# Editing an antibody Fv against a DsrE/DsrF-like family protein

The target is a DsrE/DsrF-like family protein from Sulfobacillus thermosulfidooxidans.

Target sequence: MRSALIVLSRFTSEPYSVRGILHMAREMAKHGVNVEVLALSTGIEVFRKNGEYADLFGPLLRELQGLGIRLAACTNAMKTAELTKDDMFPADLYVIGGQEVIARSRYGYQILTF

Starting Fv, numbered sequentially along each chain: VH: EVQLVESGGGLVQPGKSLKLSCEASGFTFSSSLMHWVRQAPGRGLESVAYIDAKGEYKKYADAVKGRFTVSRDNAKNLLFLQMNILKSEDTAMYYCARGAASLDYWGQGTMVTVSS VL: DIQMTQSPSSLPASLGDRVTINCQASQDILKYVNWYQQKPGKAPKLLIYYASSLADGVPSRFSGSGSGRDSSFTISSLESEDIGSYYCQQSFTEELTFGPGTKLEIK

Predicted starting complex, target first:
């Protein structure tokens, strides 16, 4: 596996499972995989700056960015959740989620959906 | 300014009940996960219970499970701890605290003493 | 449950000293360790989160480090206002667990 798009499509009642997925992204990047994490649908809540679990995710998200992992936020998901960029942990990309999945797939990324 | 103010502590006999309250201000209480943490005299800190922002997910320490109930009223910015079947080992200062993983603000606590 | 230990349990030190408190977890907790200060008669206050990040408004003389099972907390130059107890806490699991505390006293 050379490149992976990790899609966070749900924010569940199990935030530690979501944290586990982010740690998987961290381990993949440490092993030389080119990683992007895309939050779409209710998964956008993982990137909420002052959300309920912001203290659980924020430090890890910052570490992931420091390892070269790109964080991508779906603009349609933000609109549905009534979130602006000021409400968000600073993502690297603001994209239409479906278009981003297509683009990464065309570049040979493996798409891992959670 | 974030403020958390506990109340409802006091002296109570074993087997009795007591309800603690925590009034929150200066932040969006309804978006925050909240904890009750206690400290027995001369002892360290022990997590007692926590409740998610919507009040839908609750978790308890083994020592209090089945006896204590955490709840919240988001309209009034209140957090509660209903303590039933109190035991002498429940004697402690009880704090409310904000956060999911790191408890970034704490109240000053309310003392609960369980003694015959 | 993850057990946390601290060393030393009591630490007398002089003003201006560099002070280090150690914390060990019963398993790997990555960087999921926080540090709290509890001054006499006061509530705990978060100083350090995620092993090394300084909480807002905390003086830069406080620092933390560590990963895996071992973490440390350092005061670079002890001041009289630093009297109190210091607690590590793991946040690797949802059941938050505190260390037993280290009582810091000025000689």
């Amino acid at each position: 596996m050379r490149s992976a798009l990790i899609v966070l499509s749900r924010f569940t009642s199990e935030p530690y499972s979501v944290r586990g997925i982010l740690h998987m992204a961290r381990e993949m990047a440490k092993h030389g995989v080119n990683v992007e994490v895309l939050a779409l649908s209710t998964g956008i809540e993982v990137f909420r700056k002052n959300g309920e679990y912001a203290d659980l995710f924020g430090p890890l998200l910052r570490e992931l960015q420091g390892l070269g992992i790109r964080l991508a936020a779906c603009t349609n998901a933000m609109k549905t959740a009534e979130l602006t960029k000021d409400d968000m942990f600073p993502a690297d990309l603001y994209v239409i989620g479906g278009q981003e999945v297509i683009a990464r797939s065309r570049y040979g990324y493996q798409i891992l959906t959670f | 300014e974030v403020q958390l103010v506990e109340s409802g502590g006091g002296l109570v006999q074993p087997g009795k009940s007591l309800k603690l309250s925590c009034e929150a201000s200066g932040f969006t209480f309804s978006s925050s996960l909240m904890h009750w943490v206690r400290q027995a005299p001369g002892r360290g800190l022990e997590s007692v219970a926590y409740i998610d922002a919507k009040g839908e997910y609750k978790k308890y320490a083994d020592a209090v499970k089945g006896r204590f109930t955490v709840s919240r009223d988001n309209a009034k910015n209140l957090l509660f701890l209903q303590m039933n079947i109190l035991k002498s080992e429940d004697t402690a200062m009880y704090y409310c605290a904000r956060g999911a993983a790191s408890l970034d603000y704490w109240g000053q606590g309310t003392m609960v003493t369980v003694s015959s | 449950d993850i057990q946390m230990t601290q060393s030393p349990s009591s630490l007398p030190a002089s003003l201006g000293d560099r002070v280090t408190i150690n914390c060990q977890a019963s398993q790997d907790i990555l960087k999921y360790v926080n540090w709290y200060q509890q001054k006499p008669g006061k509530a705990p206050k978060l100083l350090i989160y995620y092993a090394s990040s300084l909480a807002d408004g905390v003086p830069s003389r406080f620092s933390g480090s560590g990963s895996g099972r071992d973490s440390s907390f350092t005061i670079s130059s002890l001041e009289s206002e630093d009297i109190g107890s210091y607690y590590c806490q793991q946040s690797f699991t949802e059941e938050l667990t505190f260390g037993p505390g280290t009582k810091l006293e000025i000689k």

All structures and outcomes here are computed predictions, unchecked by experiment.

## Light Y49V/F92G

The binder bearing light Y49V/F92G was predicted to engage the target less tightly than the parent sequence, here the starting Fv. Framework Tyr49 had rested against target Pro59, which valine only grazed. In CDR-L3, glycine kept Phe92's backbone hydrogen bond to target Arg19, although removing the ring may have loosened the loop.

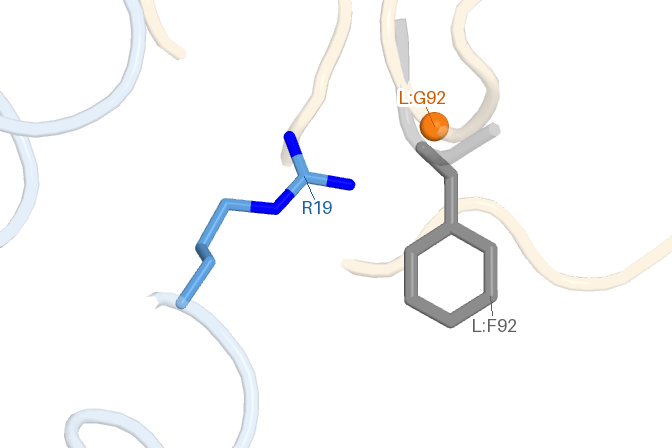
Light F92G beside target Arg19, with the old side chain gray, the new one orange and target residues blue. Only one of the repeated predictions is pictured each time, with dashes for its possible hydrogen bonds; the text follows the consensus of the predictions, so the two can differ.

## Heavy L33M/D52I

Heavy L33M/D52I may well bind far less tightly than the parent sequence. Met33 in CDR-H1 kept leucine's contact with target Tyr53 and added target Glu52. In CDR-H2, Asp52 had sat near that like-charged glutamate, whereas isoleucine leaned on target Ser13. Heavy Tyr57 reached target Glu14, while heavy Ala101 stopped packing against target Asp55. These contacts did not explain so large a drop.

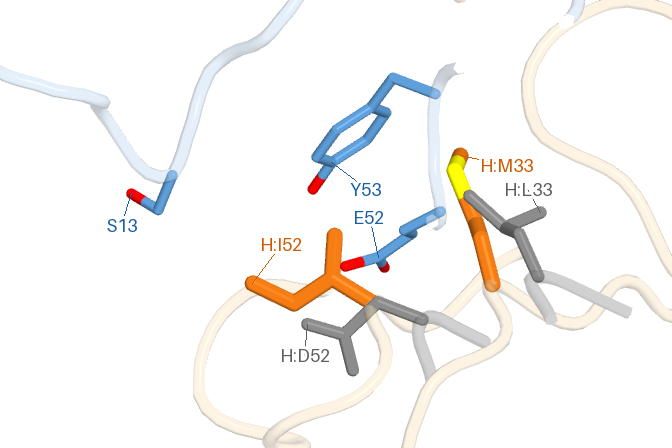
Heavy L33M/D52I with target Ser13, Glu52 and Tyr53.

## Heavy S102M

Heavy S102M was expected to improve binding. This CDR-H3 position kept its backbone hydrogen bond to target Asp55, and methionine also lay against that residue. The longer, flexible side chain plausibly covered surface that serine could not reach. This variant became the parent sequence.

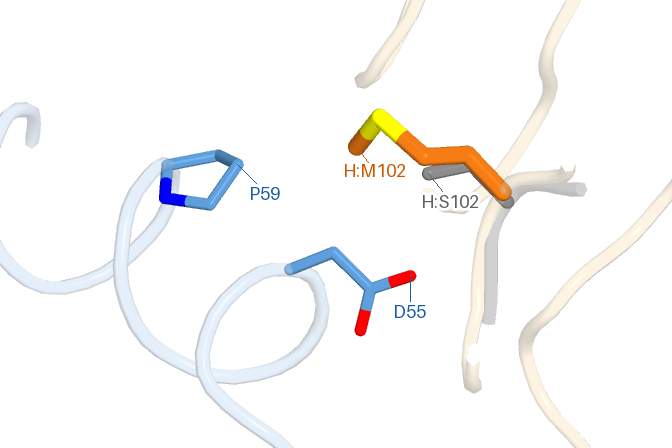
Heavy S102M with target Asp55 and Pro59.

## Heavy L33N and light K31S

The binder bearing heavy L33N and light K31S underperformed the parent sequence by a wide predicted margin. Asn33 traded leucine's packing on target Tyr53 for a hydrogen bond to the backbone of target Glu52. In CDR-L1, Lys31 had formed a salt bridge with target Glu63, while serine made no lasting contact. The new hydrogen bond apparently could not make up for the losses.

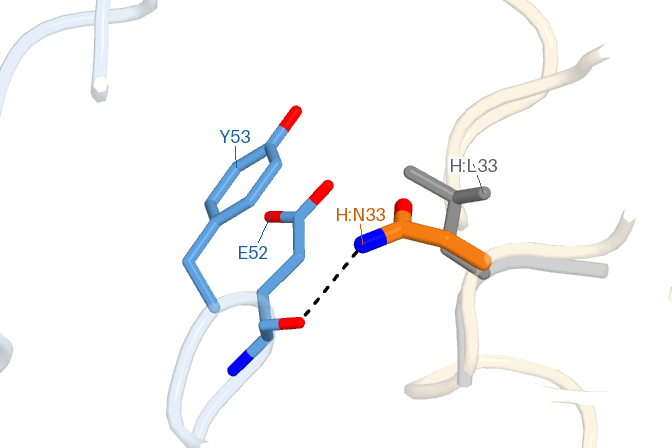
Heavy L33N with target Glu52 and Tyr53.

## Heavy D52R and light S91Y

For heavy D52R with light S91Y, the predicted outcome was a gain of affinity. Arg52 removed a negative charge near target Glu52 and hydrogen-bonded to target Tyr53 and the backbone of target Ser13. In CDR-L3, Tyr91 kept serine's backbone bond to target Arg19 and added hydrophobic contact with target Leu56. Heavy Leu33 also gained contact with target Glu52, while light Leu30 eased off target His23. Either edit could have helped, and both were carried forward.

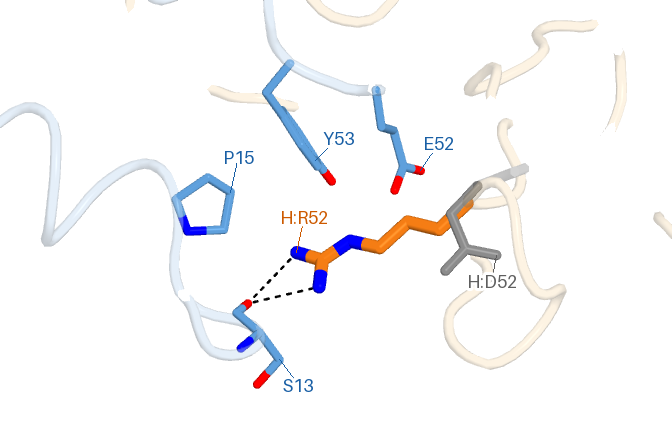
Heavy D52R with target Ser13, Pro15, Glu52 and Tyr53.

## Heavy G99K/A100D

Heavy G99K/A100D was predicted to be strongly affinity-lowering. In CDR-H3, Gly99 had brushed target Asp55, while Ala100 bonded to it through the backbone and sat against target Tyr53. The variant could not be placed reliably, so its contacts were unknown. Lysine may have crowded the loop, or aspartate may have been repelled by the acidic surface.

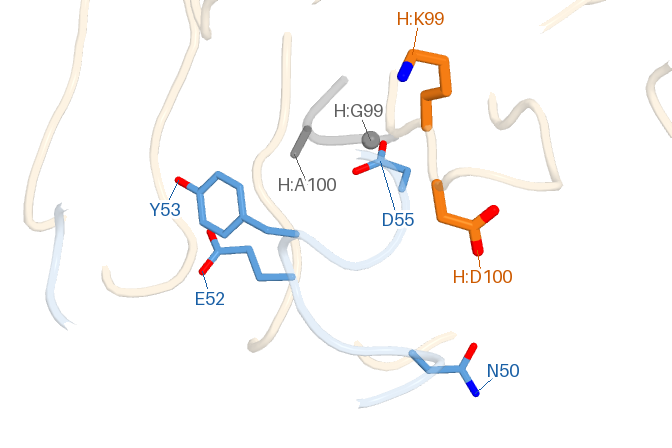
Heavy G99K/A100D laid onto the parent's pose, with target Asn50, Glu52, Tyr53 and Asp55.

## Light L30G/F92Y

The binder bearing light L30G/F92Y was modelled as engaging the target more tightly than the parent sequence. Leu30 in CDR-L1 had only skimmed target His23 and Arg26, so glycine gave up little. Tyr92 retained the backbone bond to target Arg19 and now packed against it too. Aromatic rings sit well against arginine, which suggested a reason, though neither edit was tested alone. Both were kept.

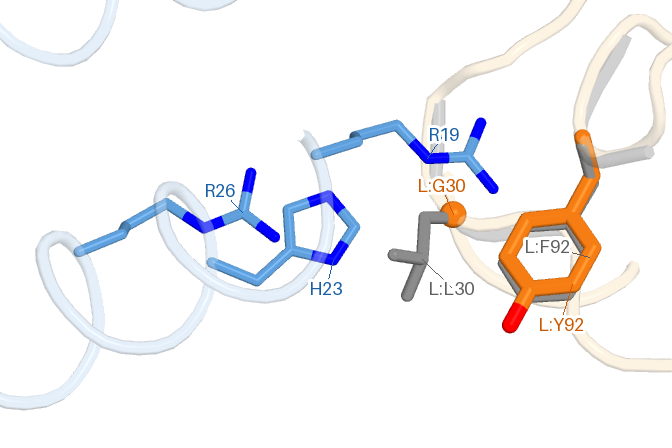
Light L30G/F92Y with target Arg19, His23 and Arg26.

## Heavy M102S

Taken alone, the heavy M102S variant may well bind about as tightly as the parent sequence. Serine kept the backbone bond to target Asp55 but lost methionine's packing. Light Lys31's salt bridge and light Tyr50's packing, both with target Glu63, also disappeared. The contacts did not explain the tie, but methionine's earlier benefit seemed to depend on the surrounding sequence. Met102 stayed.

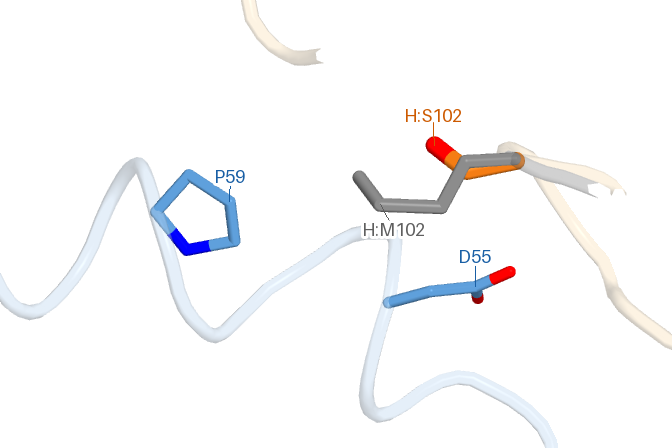
Heavy M102S with target Asp55 and Pro59.

## Light Y32S/Y91V

Light Y32S/Y91V was expected to weaken binding. Tyr32 in CDR-L1 had lain against target Arg19 and His23 and hydrogen-bonded to the histidine, while Tyr91 had covered target Leu56. Both replacements merely grazed Arg19. The smaller side chains were probably too short to reach these helical surfaces.

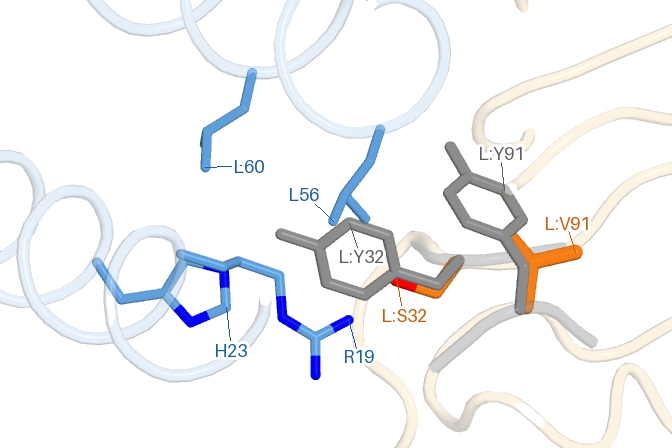
Light Y32S/Y91V with target Arg19, His23, Leu56 and Leu60.

## Heavy A100Q and light K31Y

In the predictions, the binder bearing heavy A100Q and light K31Y fell far behind the parent sequence. Gln100 kept alanine's contacts and added a hydrogen bond to target Tyr16. Tyr31 replaced the salt bridge to target Glu63 with packing. Heavy Leu33 lost target Tyr53, and heavy Glu56 no longer sat near target Glu52, hinting that glutamine had displaced its neighbours. The lost charge pair may also have counted, although M102S had shed it at no predicted cost.

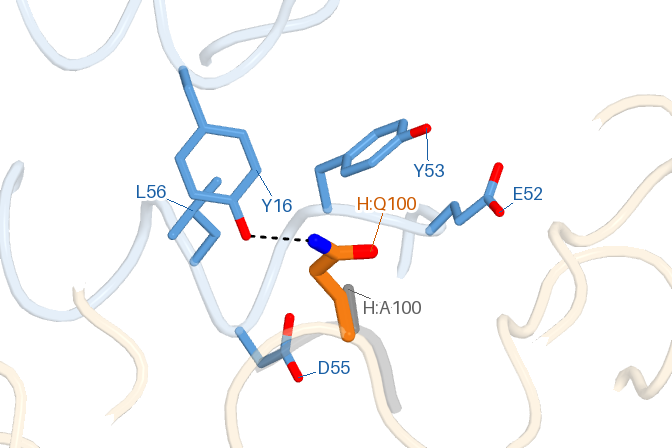
Heavy A100Q with target Tyr16, Glu52, Tyr53, Asp55 and Leu56.

## Heavy G99E/A101E

For heavy G99E/A101E, the predicted outcome was a large loss of affinity. Gly99 had sat at the edge of target Asp55, and Ala101 had bonded to it through the backbone while nestling against it and target Leu56. No trustworthy pose emerged for the variant. Two glutamates near an aspartate could repel it, but since the variant with Lys99 had also fared poorly, bulk may have mattered as well.

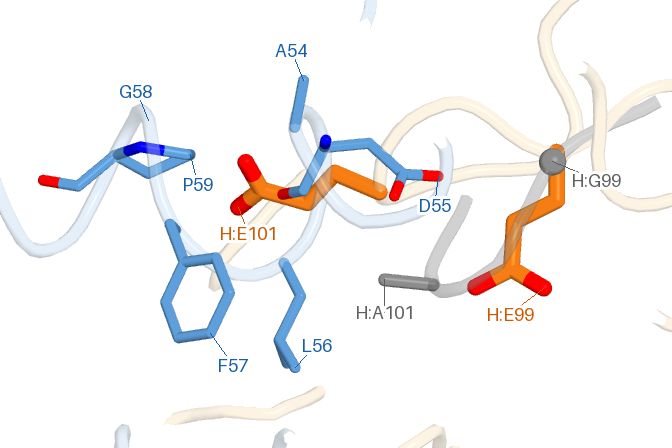
Heavy G99E/A101E laid onto the parent's pose, with target Ala54 through Pro59, including Asp55 and Leu56.

## Heavy R52D and light Y91S

Heavy R52D with light Y91S was computed to be affinity-lowering. This reversal removed arginine's hydrogen bonds to target Ser13 and Tyr53 and put aspartate back near target Glu52. Ser91 lost the contact with target Leu56, and heavy Leu33 lost target Glu52. The result supported the earlier pair without separating its members.

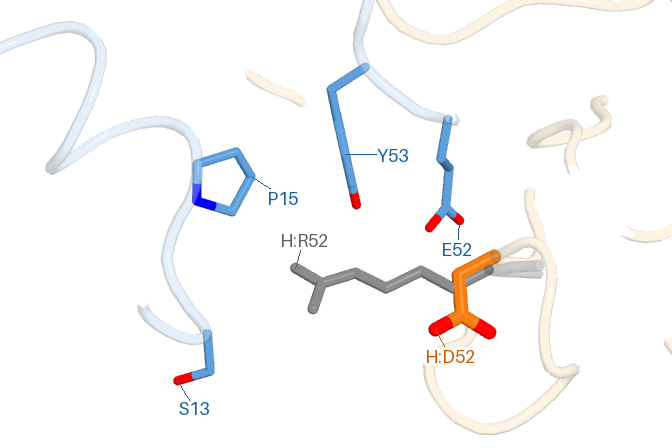
Heavy R52D with target Ser13, Pro15, Glu52 and Tyr53.

## Light Y49S

The binder bearing light Y49S was predicted to engage the target about as tightly as the parent sequence. Serine gave up tyrosine's contact with target Pro59, so that contact appeared dispensable. This pointed toward F92G as the likelier cost in Y49V/F92G, though the background and replacement differed. Tyr49 was retained.

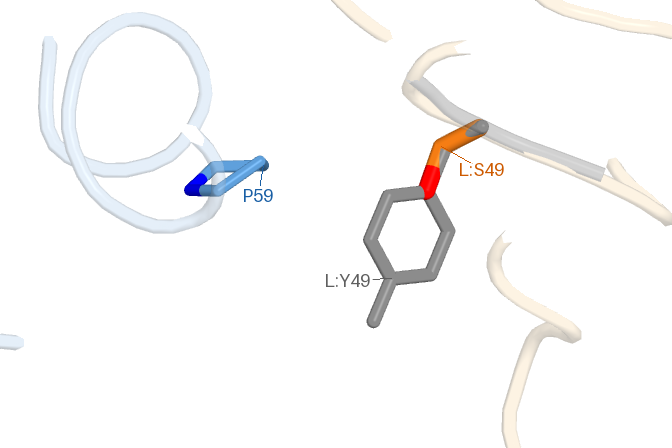
Light Y49S with target Pro59.

## Heavy R52Y and light Y50Q

The variant with heavy R52Y and light Y50Q may well bind much less tightly than the parent sequence. Tyr52 lost both of arginine's hydrogen bonds and hardly met the target. In CDR-L2, Tyr50 had hydrogen-bonded to target Arg26 and Glu63 and packed against target Pro59 and Glu63; glutamine kept only the Glu63 bond. Light Lys31's salt bridge and light Tyr92's packing also went. New backbone bonds from heavy Ser31 and light Tyr91 apparently could not offset losses on both chains.

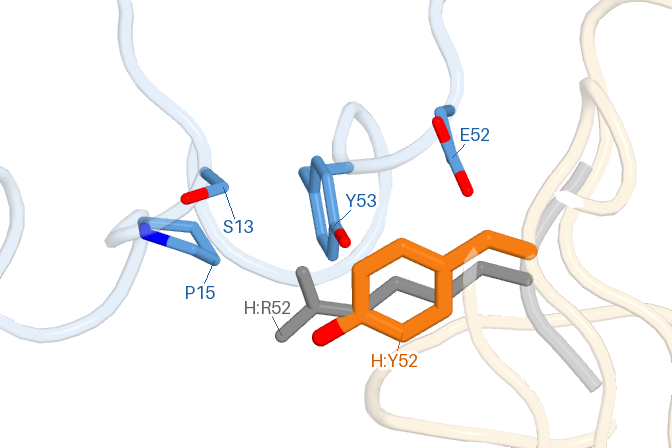
Heavy R52Y with target Ser13, Pro15, Glu52 and Tyr53.

## Light Y50L/Y92D

Light Y50L/Y92D was expected to weaken binding. Leu50 could not make tyrosine's hydrogen bonds and scarcely reached target Pro59. Asp92 kept the backbone bond to target Arg19 and swapped ring packing for a salt bridge. Light Lys31 again lost target Glu63, while heavy Ser31 and Arg52 gained contacts with target Glu52. The new charge pair was seemingly not worth two tyrosines.

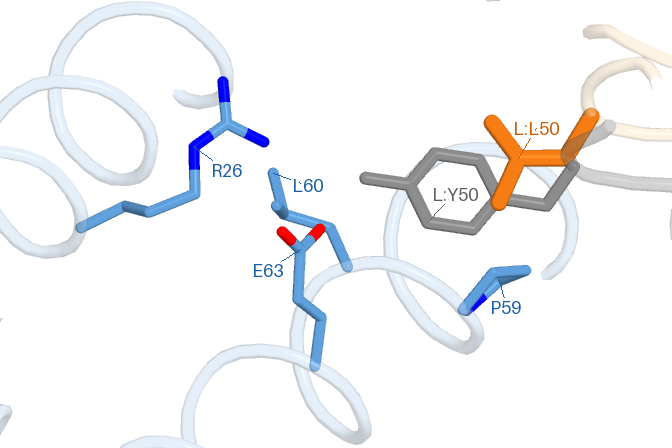
Light Y50L with target Arg26, Pro59, Leu60 and Glu63.

## What this target wants from a binder

The best design carried heavy D52R/S102M and light L30G/S91Y/F92Y. It was predicted to bind far better than the start, with a confidently modelled interface.

Final sequence: VH: EVQLVESGGGLVQPGKSLKLSCEASGFTFSSSLMHWVRQAPGRGLESVAYIRAKGEYKKYADAVKGRFTVSRDNAKNLLFLQMNILKSEDTAMYYCARGAAMLDYWGQGTMVTVSS VL: DIQMTQSPSSLPASLGDRVTINCQASQDIGKYVNWYQQKPGKAPKLLIYYASSLADGVPSRFSGSGSGRDSSFTISSLESEDIGSYYCQQYYTEELTFGPGTKLEIK

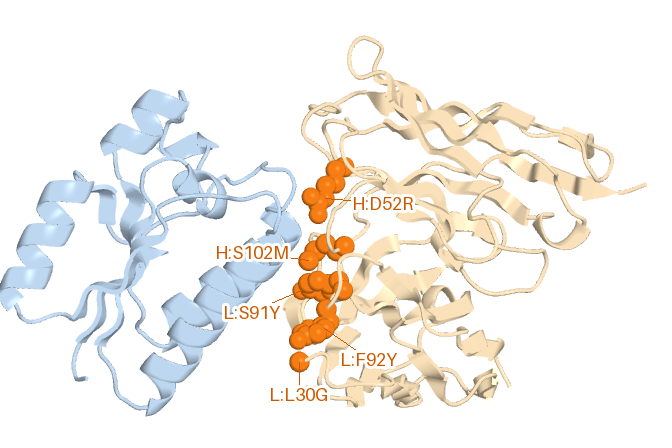
The final complex, with the target pale blue, the binder pale orange and side chains that differ from the start as orange spheres.

On the heavy chain, the predictions favored Arg52 donating hydrogen bonds to target Ser13 and Tyr53, with Leu33 packed against the Glu52–Tyr53 loop. They favored a compact Gly99–Ala100–Ala101 stretch, with the backbone of positions 100 to 102 bonding to target Asp55. Methionine at 102 helped in one background and tied with serine in another.

On the light chain, they favored tyrosines: at 32 and 92 against target Arg19, at 91 against target Leu56, and at 50 spanning target Arg26, Pro59 and Glu63. Lys31 complemented target Glu63, although its salt bridge was not always needed. Positions 30 and 49 tolerated small residues.

The predictions argued against bulky or charged residues at heavy 99 to 101, aspartate at heavy 52, and trading the central light-chain tyrosines for smaller side chains. Most edits came in pairs, so these single-position preferences remain inferences.